# Redesigning a nanobody against a nuclear transport factor 2 family protein

The target is a nuclear transport factor 2 family protein from Actinomycetota.

Target sequence: MSFFERYFETLDGPEPYSSLDLVSDDVEFAIEWANGDDRKATQLRGGKEQLREFVDAGDMDGWAHYVVHTAIDGDTEFALGETRWDDGRFIGTFLAVAHLDADGRMDRYMVGRSPAITFPSRAHAR

Starting nanobody, numbered sequentially rather than by an antibody scheme: EVQLVESGGGLVQAGGSLRLSCVASGITLSRIYTAWYRQPPGNERDWVATIIVSYTYYADSVKGRFTVSRDNAKNTLYLQMNSLEPEDTATYYCWDDLHNIWGQGTLVTVSS

In silico complex, binder last:
Amino acid sequence: MSFFERYFETLDGPEPYSSLDLVSDDVEFAIEWANGDDRKATQLRGGKEQLREFVDAGDMDGWAHYVVHTAIDGDTEFALGETRWDDGRFIGTFLAVAHLDADGRMDRYMVGRSPAITFPSRAHAR
Amino acid sequence: EVQLVESGGGLVQAGGSLRLSCVASGITLSRIYTAWYRQPPGNERDWVATIIVSYTYYADSVKGRFTVSRDNAKNTLYLQMNSLEPEDTATYYCWDDLHNIWGQGTLVTVSS
Repeated sequence: MSFFERYFETLDGPEPYSSLDLVSDDVEFAIEWANGDDRKATQLRGGKEQLREFVDAGDMDGWAHYVVHTAIDGDTEFALGETRWDDGRFIGTFLAVAHLDADGRMDRYMVGRSPAITFPSRAHAR
Repeated sequence: EVQLVESGGGLVQAGGSLRLSCVASGITLSRIYTAWYRQPPGNERDWVATIIVSYTYYADSVKGRFTVSRDNAKNTLYLQMNSLEPEDTATYYCWDDLHNIWGQGTLVTVSS
């Protein structure tokens, strides 16, 4: 199971705060948001407290992250994934990268999200 | 019916103020990512302001003049616009990232 599969399984599961156990106290992250035909992305940068605030917001009900492809190079993992409602309706595509520290915790995280594009995947072909 | 409805637009003289509202019905506004965009006449839609949880972000052209806020109890996103300039003339739209929906827009016209 890849890092991002574990991270999102935990985040989307019954104990979402447990996802923060996979994150270094010194994490730095950036999230890039795109709005369909909008060519100007919004960037949020932060640390572990901002990731906790996303969990606090409580928007997690009724949808989940699905990791479609992963690639690993040393201590760095890349993931292409989708978010979907529980009934299967598409929300958006995400591309994520994590650097893992010596303890296997994420200390650098970047993700871009867009509702405008999808990628073919083996999970959908099956 | 699922929709976002903007209101509060109108004609205002330069230097004036308006407060826009975006009320969601049929859904709960995302508590993670909601935003304001504007489309000036004859131009593409431009980003104006975003609120992510409690953090606010602004386009350089509106920074210091506009304030975005969200009232979760009222399911409403706000844009307070002060010191309005003719270049702020546009149709203003709200957007909810989680639900991937736009409002219908409210027209703001700033006269010189």

Every structure and binding effect described here is a computer prediction, not a measurement.

## Arg31 to Thr

Q: What happens when Arg31, in the binder's CDR1 loop, becomes a short threonine?

A: The mutant comes out behind in the prediction. Arg31 rests against target Ala57 and makes a backbone hydrogen bond to target Asp59. Threonine hydrogen-bonds to both, but neighboring binder Ile32 loses its own backbone bond to Asp59, which may be the cost.

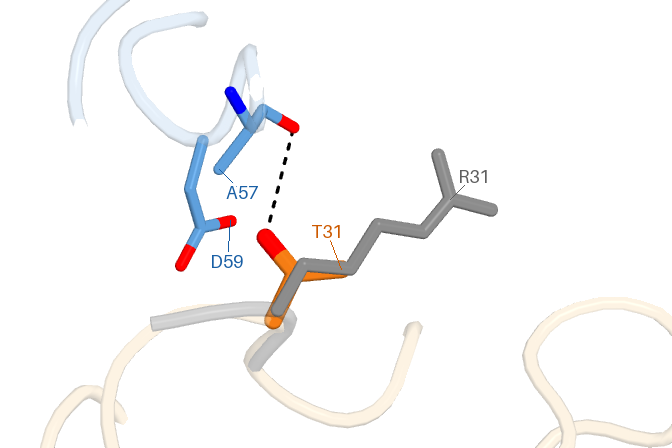
Arg31 to Thr, with the old side chain gray, the new one orange, and target Ala57 and Asp59 blue. Here and below, any dashes link polar atoms that lie close in one sampled model; a bond that most other predictions lack is treated as absent in the text.

## Ile32 to Val, Ser54 to Gly, Tyr55 to Phe

Q: What about trimming three binder side chains across CDR1 and CDR2?

A: This lands far behind the parent, with no reliable pose. Phenylalanine lacks the hydroxyl of Tyr55, which hydrogen-bonds to target Gln50 and Glu53, while valine offers less surface to target Trp33 and Phe54. Either loss could matter; Ser54 only grazes the target.

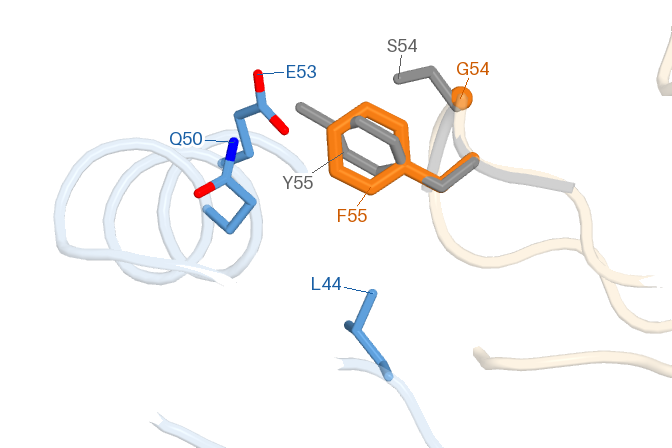
Tyr55 to Phe and Ser54 to Gly, overlaid on the parent's pose near target Gln50 and Glu53.

## Tyr33 to Phe

Q: Does the hydroxyl of binder Tyr33, in CDR1, matter?

A: The prediction puts this mutant level with the parent, which stays. Both rings lie against target Trp33, and phenylalanine also touches target Thr42, so the hydroxyl looks dispensable.

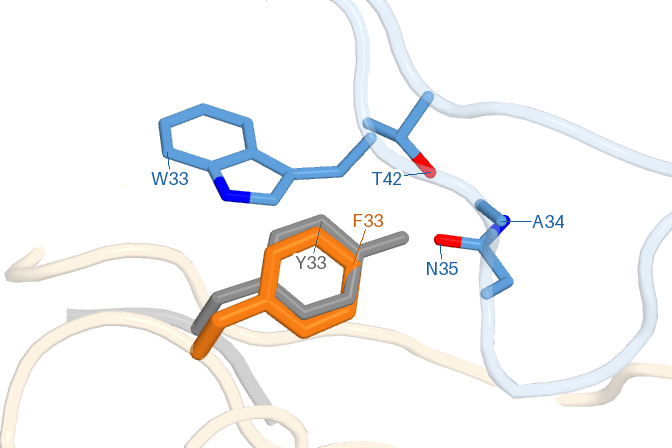
Tyr33 to Phe beside target Trp33 and Thr42.

## Tyr33 to Met, Tyr55 to Trp, Asn100 to Glu

Q: How does one change in each binder CDR fare?

A: It comes out behind, and its placement is uncertain. Methionine removes the ring beside target Trp33, and tryptophan may disturb the hydrogen bonds to target Gln50 and Glu53. Glutamate adds charge where Asn100 only brushes target Pro115.

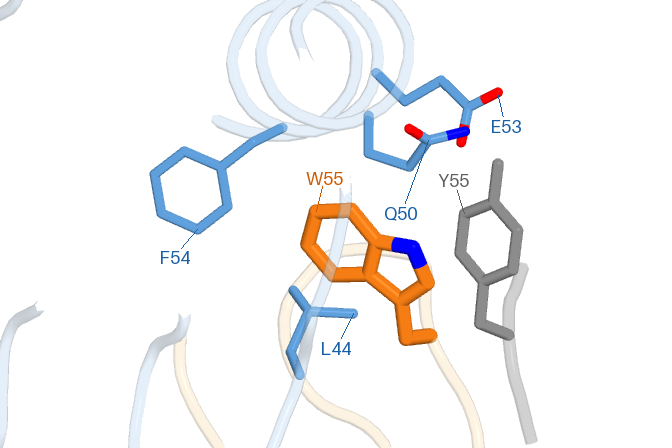
Tyr55 to Trp beside target Gln50 and Glu53.

## Thr50 to Ser

Q: Can serine stand in for binder Thr50 in CDR2?

A: The mutant falls far behind in the prediction and has no dependable pose. Thr50 hydrogen-bonds to target Thr42, which serine could also do. Perhaps threonine's extra methyl orients the hydroxyl or supports local packing.

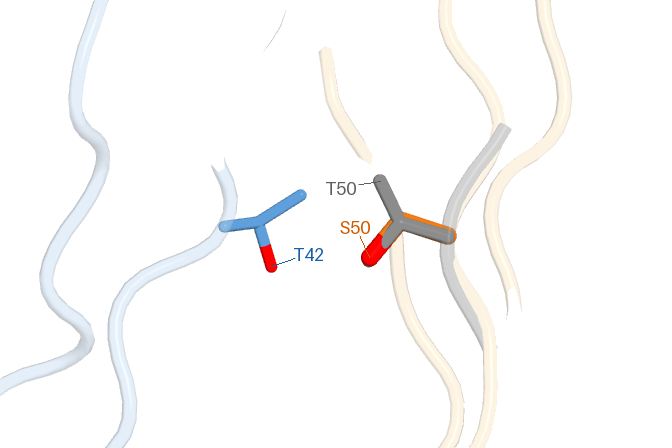
Thr50 to Ser, overlaid on the parent's pose near target Thr42.

## Arg31 to Trp

Q: What does a large aromatic do at binder position 31?

A: It puts the design far behind, without a trustworthy pose. A rigid, neutral ring may fit poorly where flexible, positive arginine lies along target Ala57, near the acidic Asp59.

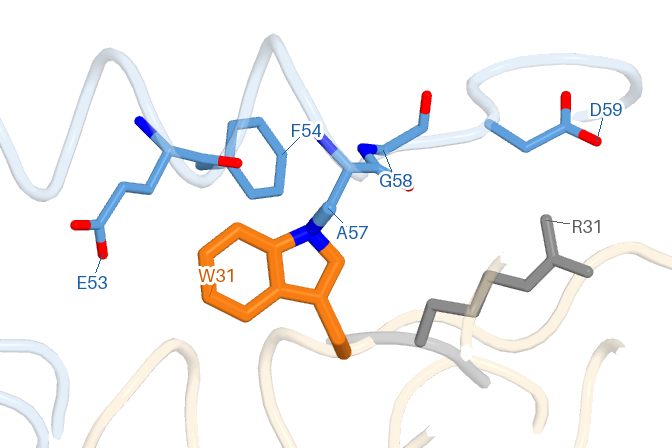
Arg31 to Trp beside target Ala57 and Asp59.

## Tyr33 to Glu, Thr50 to Leu, Leu98 to Trp

Q: What if the binder gains an acid in CDR1 and bulk in CDR2 and CDR3?

A: The result is far behind the parent, and its contacts cannot be read reliably. It gives up the ring against target Trp33 and the hydroxyl facing target Thr42. Tryptophan might also crowd target Trp63, Trp85 and Ile91, where Leu98 sits.

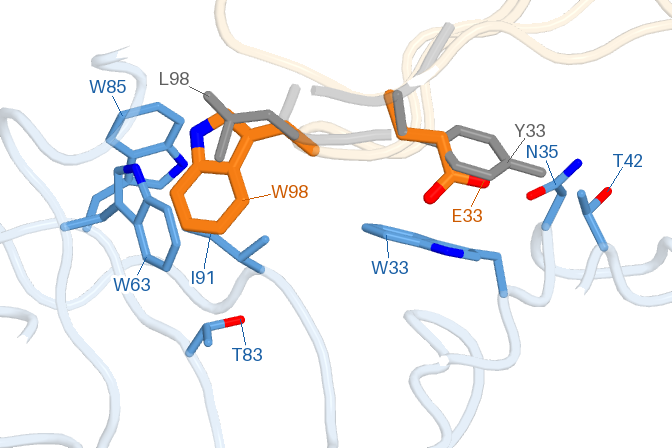
Leu98 to Trp and Tyr33 to Glu, overlaid near target Trp33, Trp63 and Trp85.

## Ile32 to His, Tyr33 to Glu, Thr50 to Leu

Q: And if the same glutamate and leucine come with histidine at binder position 32?

A: This mutant comes out behind, again with no settled pose. Histidine puts a polar ring where Ile32 meets target Trp33 and Phe54, a plausible mismatch, though its effect cannot be separated from the others.

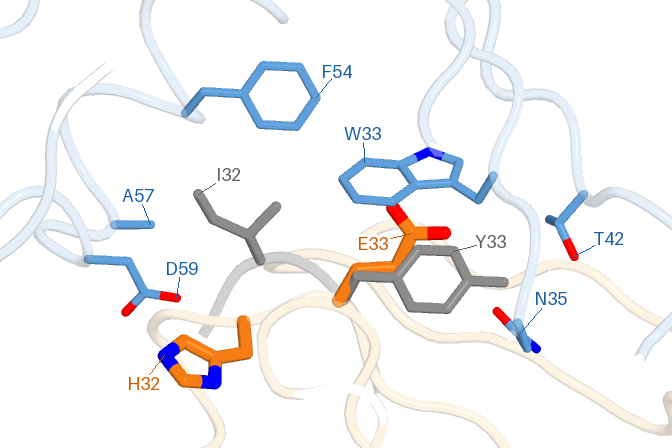
Tyr33 to Glu and Ile32 to His, overlaid near target Trp33 and Phe54.

## Tyr55 to Ala, Leu98 to Val

Q: How do smaller side chains in the binder's CDR2 and CDR3 fare?

A: The prediction leaves them far behind and finds no convincing pose. Alanine cannot reproduce Tyr55's packing and hydrogen bonds with target Gln50 and Glu53. Valine shortens the reach toward target Trp63 and Trp85, at unknown cost.

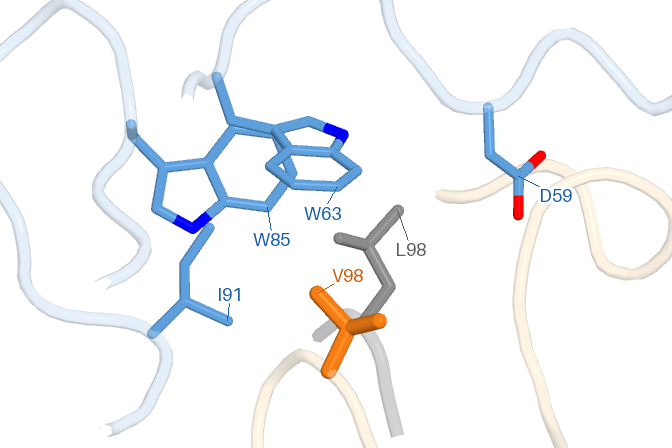
Leu98 to Val, overlaid near target Trp63, Trp85 and Ile91.

## Trp95 to Phe, Leu98 to Ala

Q: What about shrinking two residues in the binder's CDR3?

A: This mutant comes out ahead and becomes the parent. Phe95 gives up Trp95's contact with target Asn35, and Ala98 keeps target Trp63 while releasing Trp85 and Ile91.

Elsewhere, binder Ile27 now meets target Trp85, binder Asp97 hydrogen-bonds to target Trp33, and binder Asn100 bonds to the backbone of target Ile91. CDR2 sheds some packing. Together, the smaller residues seem to let the binder settle differently.

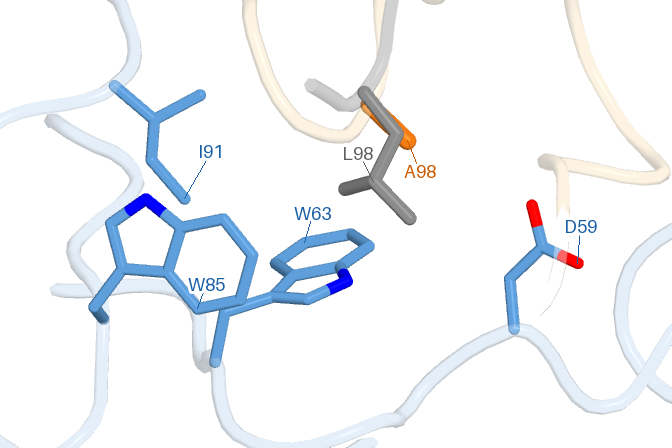
Leu98 to Ala beside target Trp63, Trp85 and Ile91.

## Arg31 to Ser, Thr50 to Ser, Ile52 to Leu

Q: How does the new parent take two serines and a leucine across CDR1 and CDR2?

A: It drops far behind, with no clear placement. The serines remove bulk that touches target Ala57 and Thr42, and leucine reshapes the side chain facing target Trp33. Thr50 to Ser is a suspect, having trailed on its own.

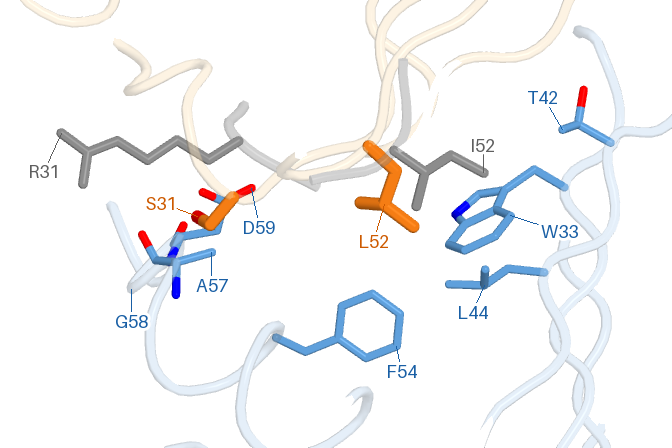
Ile52 to Leu and Arg31 to Ser, overlaid near target Trp33, Thr42 and Ala57.

## Tyr33 to Thr

Q: Can a small polar residue serve at binder position 33?

A: Threonine comes out far behind in the prediction, its pose unresolved. The parent's tyrosine leans on target Trp33 and Thr42. Since phenylalanine is tolerated in the starting design, the ring is probably what counts.

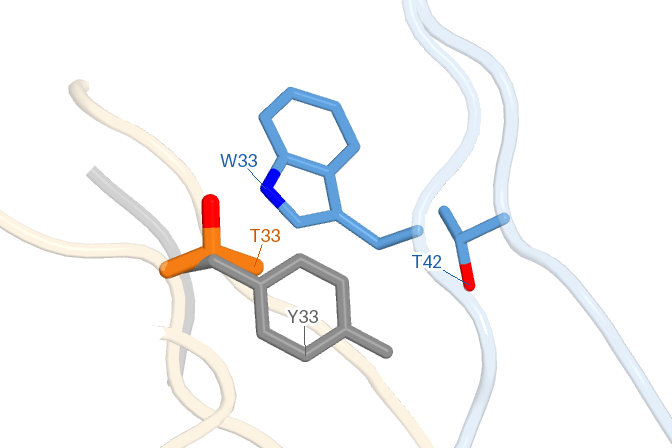
Tyr33 to Thr, overlaid near target Trp33 and Thr42.

## Tyr33 to His, Val53 to Ile, Asp97 to Glu

Q: What if the binder takes a smaller ring in CDR1 and longer side chains in CDR2 and CDR3?

A: The trio comes out ahead and is carried forward. His33 keeps a ring against target Trp33, and Ile53 reaches target Glu53 as well as Phe54. Glu97 preserves aspartate's hydrogen bond to target Trp33 and salt bridge with target Arg113, while binder Ala98 leaves target Trp63. No single change can claim the gain.

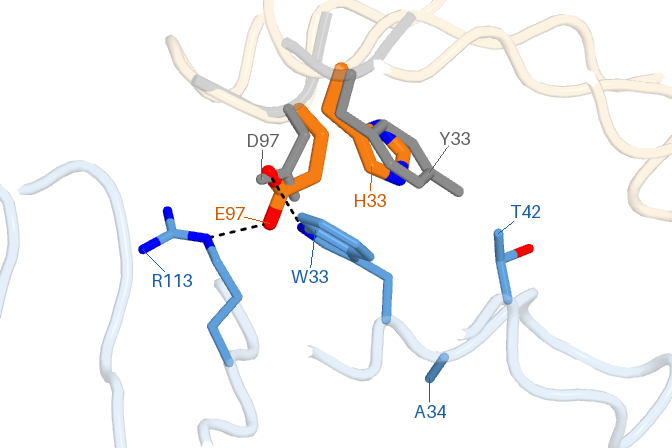
Asp97 to Glu and Tyr33 to His beside target Trp33 and Arg113.

## His33 to Tyr, Ile52 to Leu, Tyr57 to Phe

Q: What comes of restoring binder Tyr33 alongside two conservative CDR2 changes?

A: The mutant finishes far behind, lacking a credible pose. In the parent, His33 and Ile52 both touch target Trp33, and Tyr57 hydrogen-bonds to the backbone of target Gln43. Altered packing or the missing hydroxyl could contribute.

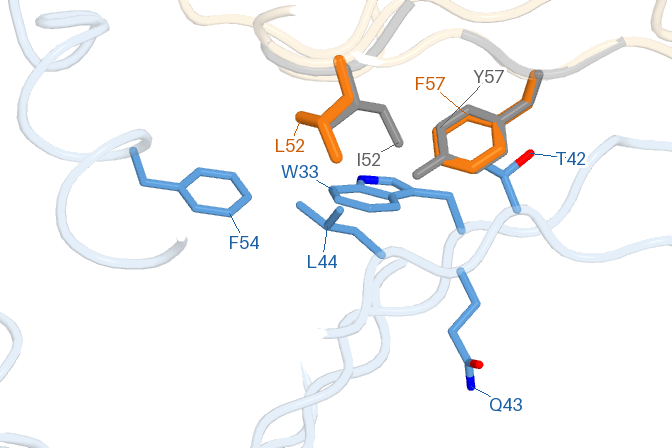
Tyr57 to Phe and Ile52 to Leu, overlaid near target Trp33, Thr42 and Gln43.

## Arg31 to Lys

Q: Does it matter which positive residue occupies binder position 31?

A: The two come out about even, and arginine stays. Lysine keeps the contact with target Ala57 and the backbone bond to target Asp59, suggesting that a long, flexible, positive side chain suits this spot.

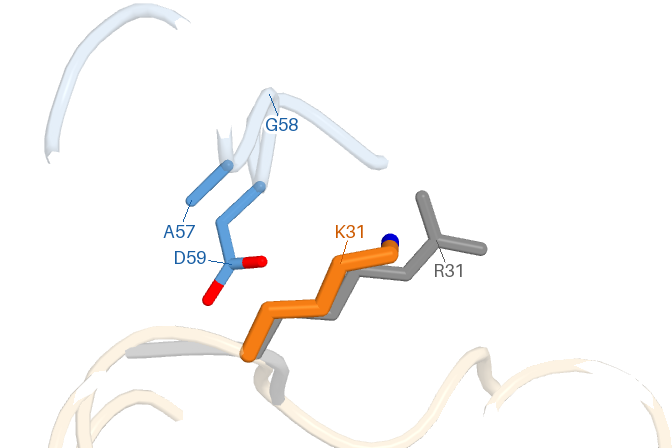
Arg31 to Lys beside target Ala57 and Asp59.

## Tyr57 to Trp

Q: How does a larger ring fare at binder position 57, in CDR2?

A: Tryptophan comes out ahead in the prediction and joins the parent. It keeps target Thr42 and trades target Gln43, hydrogen bond included, for target Leu44. The broader hydrophobic face apparently outweighs the lost bond.

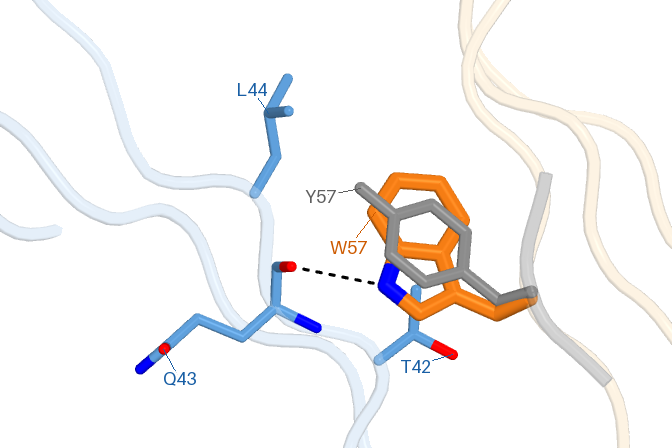
Tyr57 to Trp beside target Thr42, Gln43 and Leu44.

## Ile52 to Phe

Q: What about a ring at nearby binder position 52?

A: The prediction places it far behind, with no firm pose. Ile52 nestles against target Trp33 and Phe54, where phenylalanine may be too bulky.

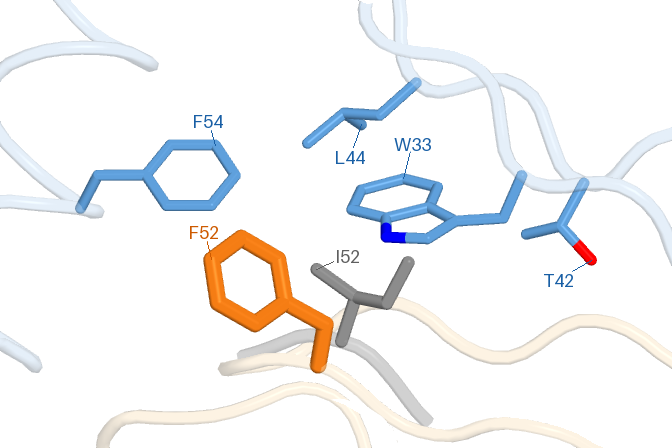
Ile52 to Phe, overlaid near target Trp33 and Phe54.

## The resulting design

The best design carries Tyr33 to His, Val53 to Ile, Tyr57 to Trp, Trp95 to Phe, Asp97 to Glu and Leu98 to Ala. It comes out far ahead of the start in the prediction, with moderate confidence in its modelled interface.

Final sequence: EVQLVESGGGLVQAGGSLRLSCVASGITLSRIHTAWYRQPPGNERDWVATIIISYTWYADSVKGRFTVSRDNAKNTLYLQMNSLEPEDTATYYCFDEAHNIWGQGTLVTVSS

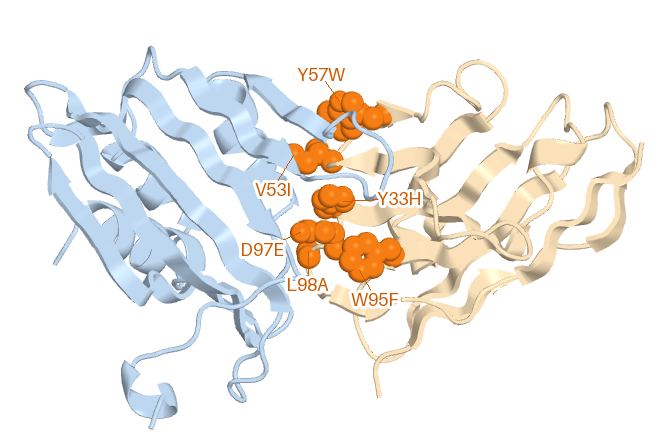
The final complex, with the target pale blue, the binder pale orange and the changed side chains as orange spheres.

## What this target wants

The predictions favor surrounding target Trp33 with a ring at binder position 33, isoleucine at 52, and an acid at 97 that also pairs with target Arg113. Binder isoleucines 32, 52 and 53 cover target Phe54. Binder Tyr55 hydrogen-bonds to target Glu53, and binder Trp57 spans target Thr42 and Leu44.

They also favor arginine or lysine at binder position 31, threonine at 50, and the smaller Phe95 and Ala98 as a pair. Binder Ile27 and His99 then meet target Trp85, while binder Asn100 bonds to the backbone of target Ile91.

The binder changes to avoid are removing the ring at 33, putting threonine or tryptophan at 31, trimming 50 to serine and enlarging 52 to phenylalanine. Replacing Tyr55 also looks risky, although that evidence comes only from combined changes.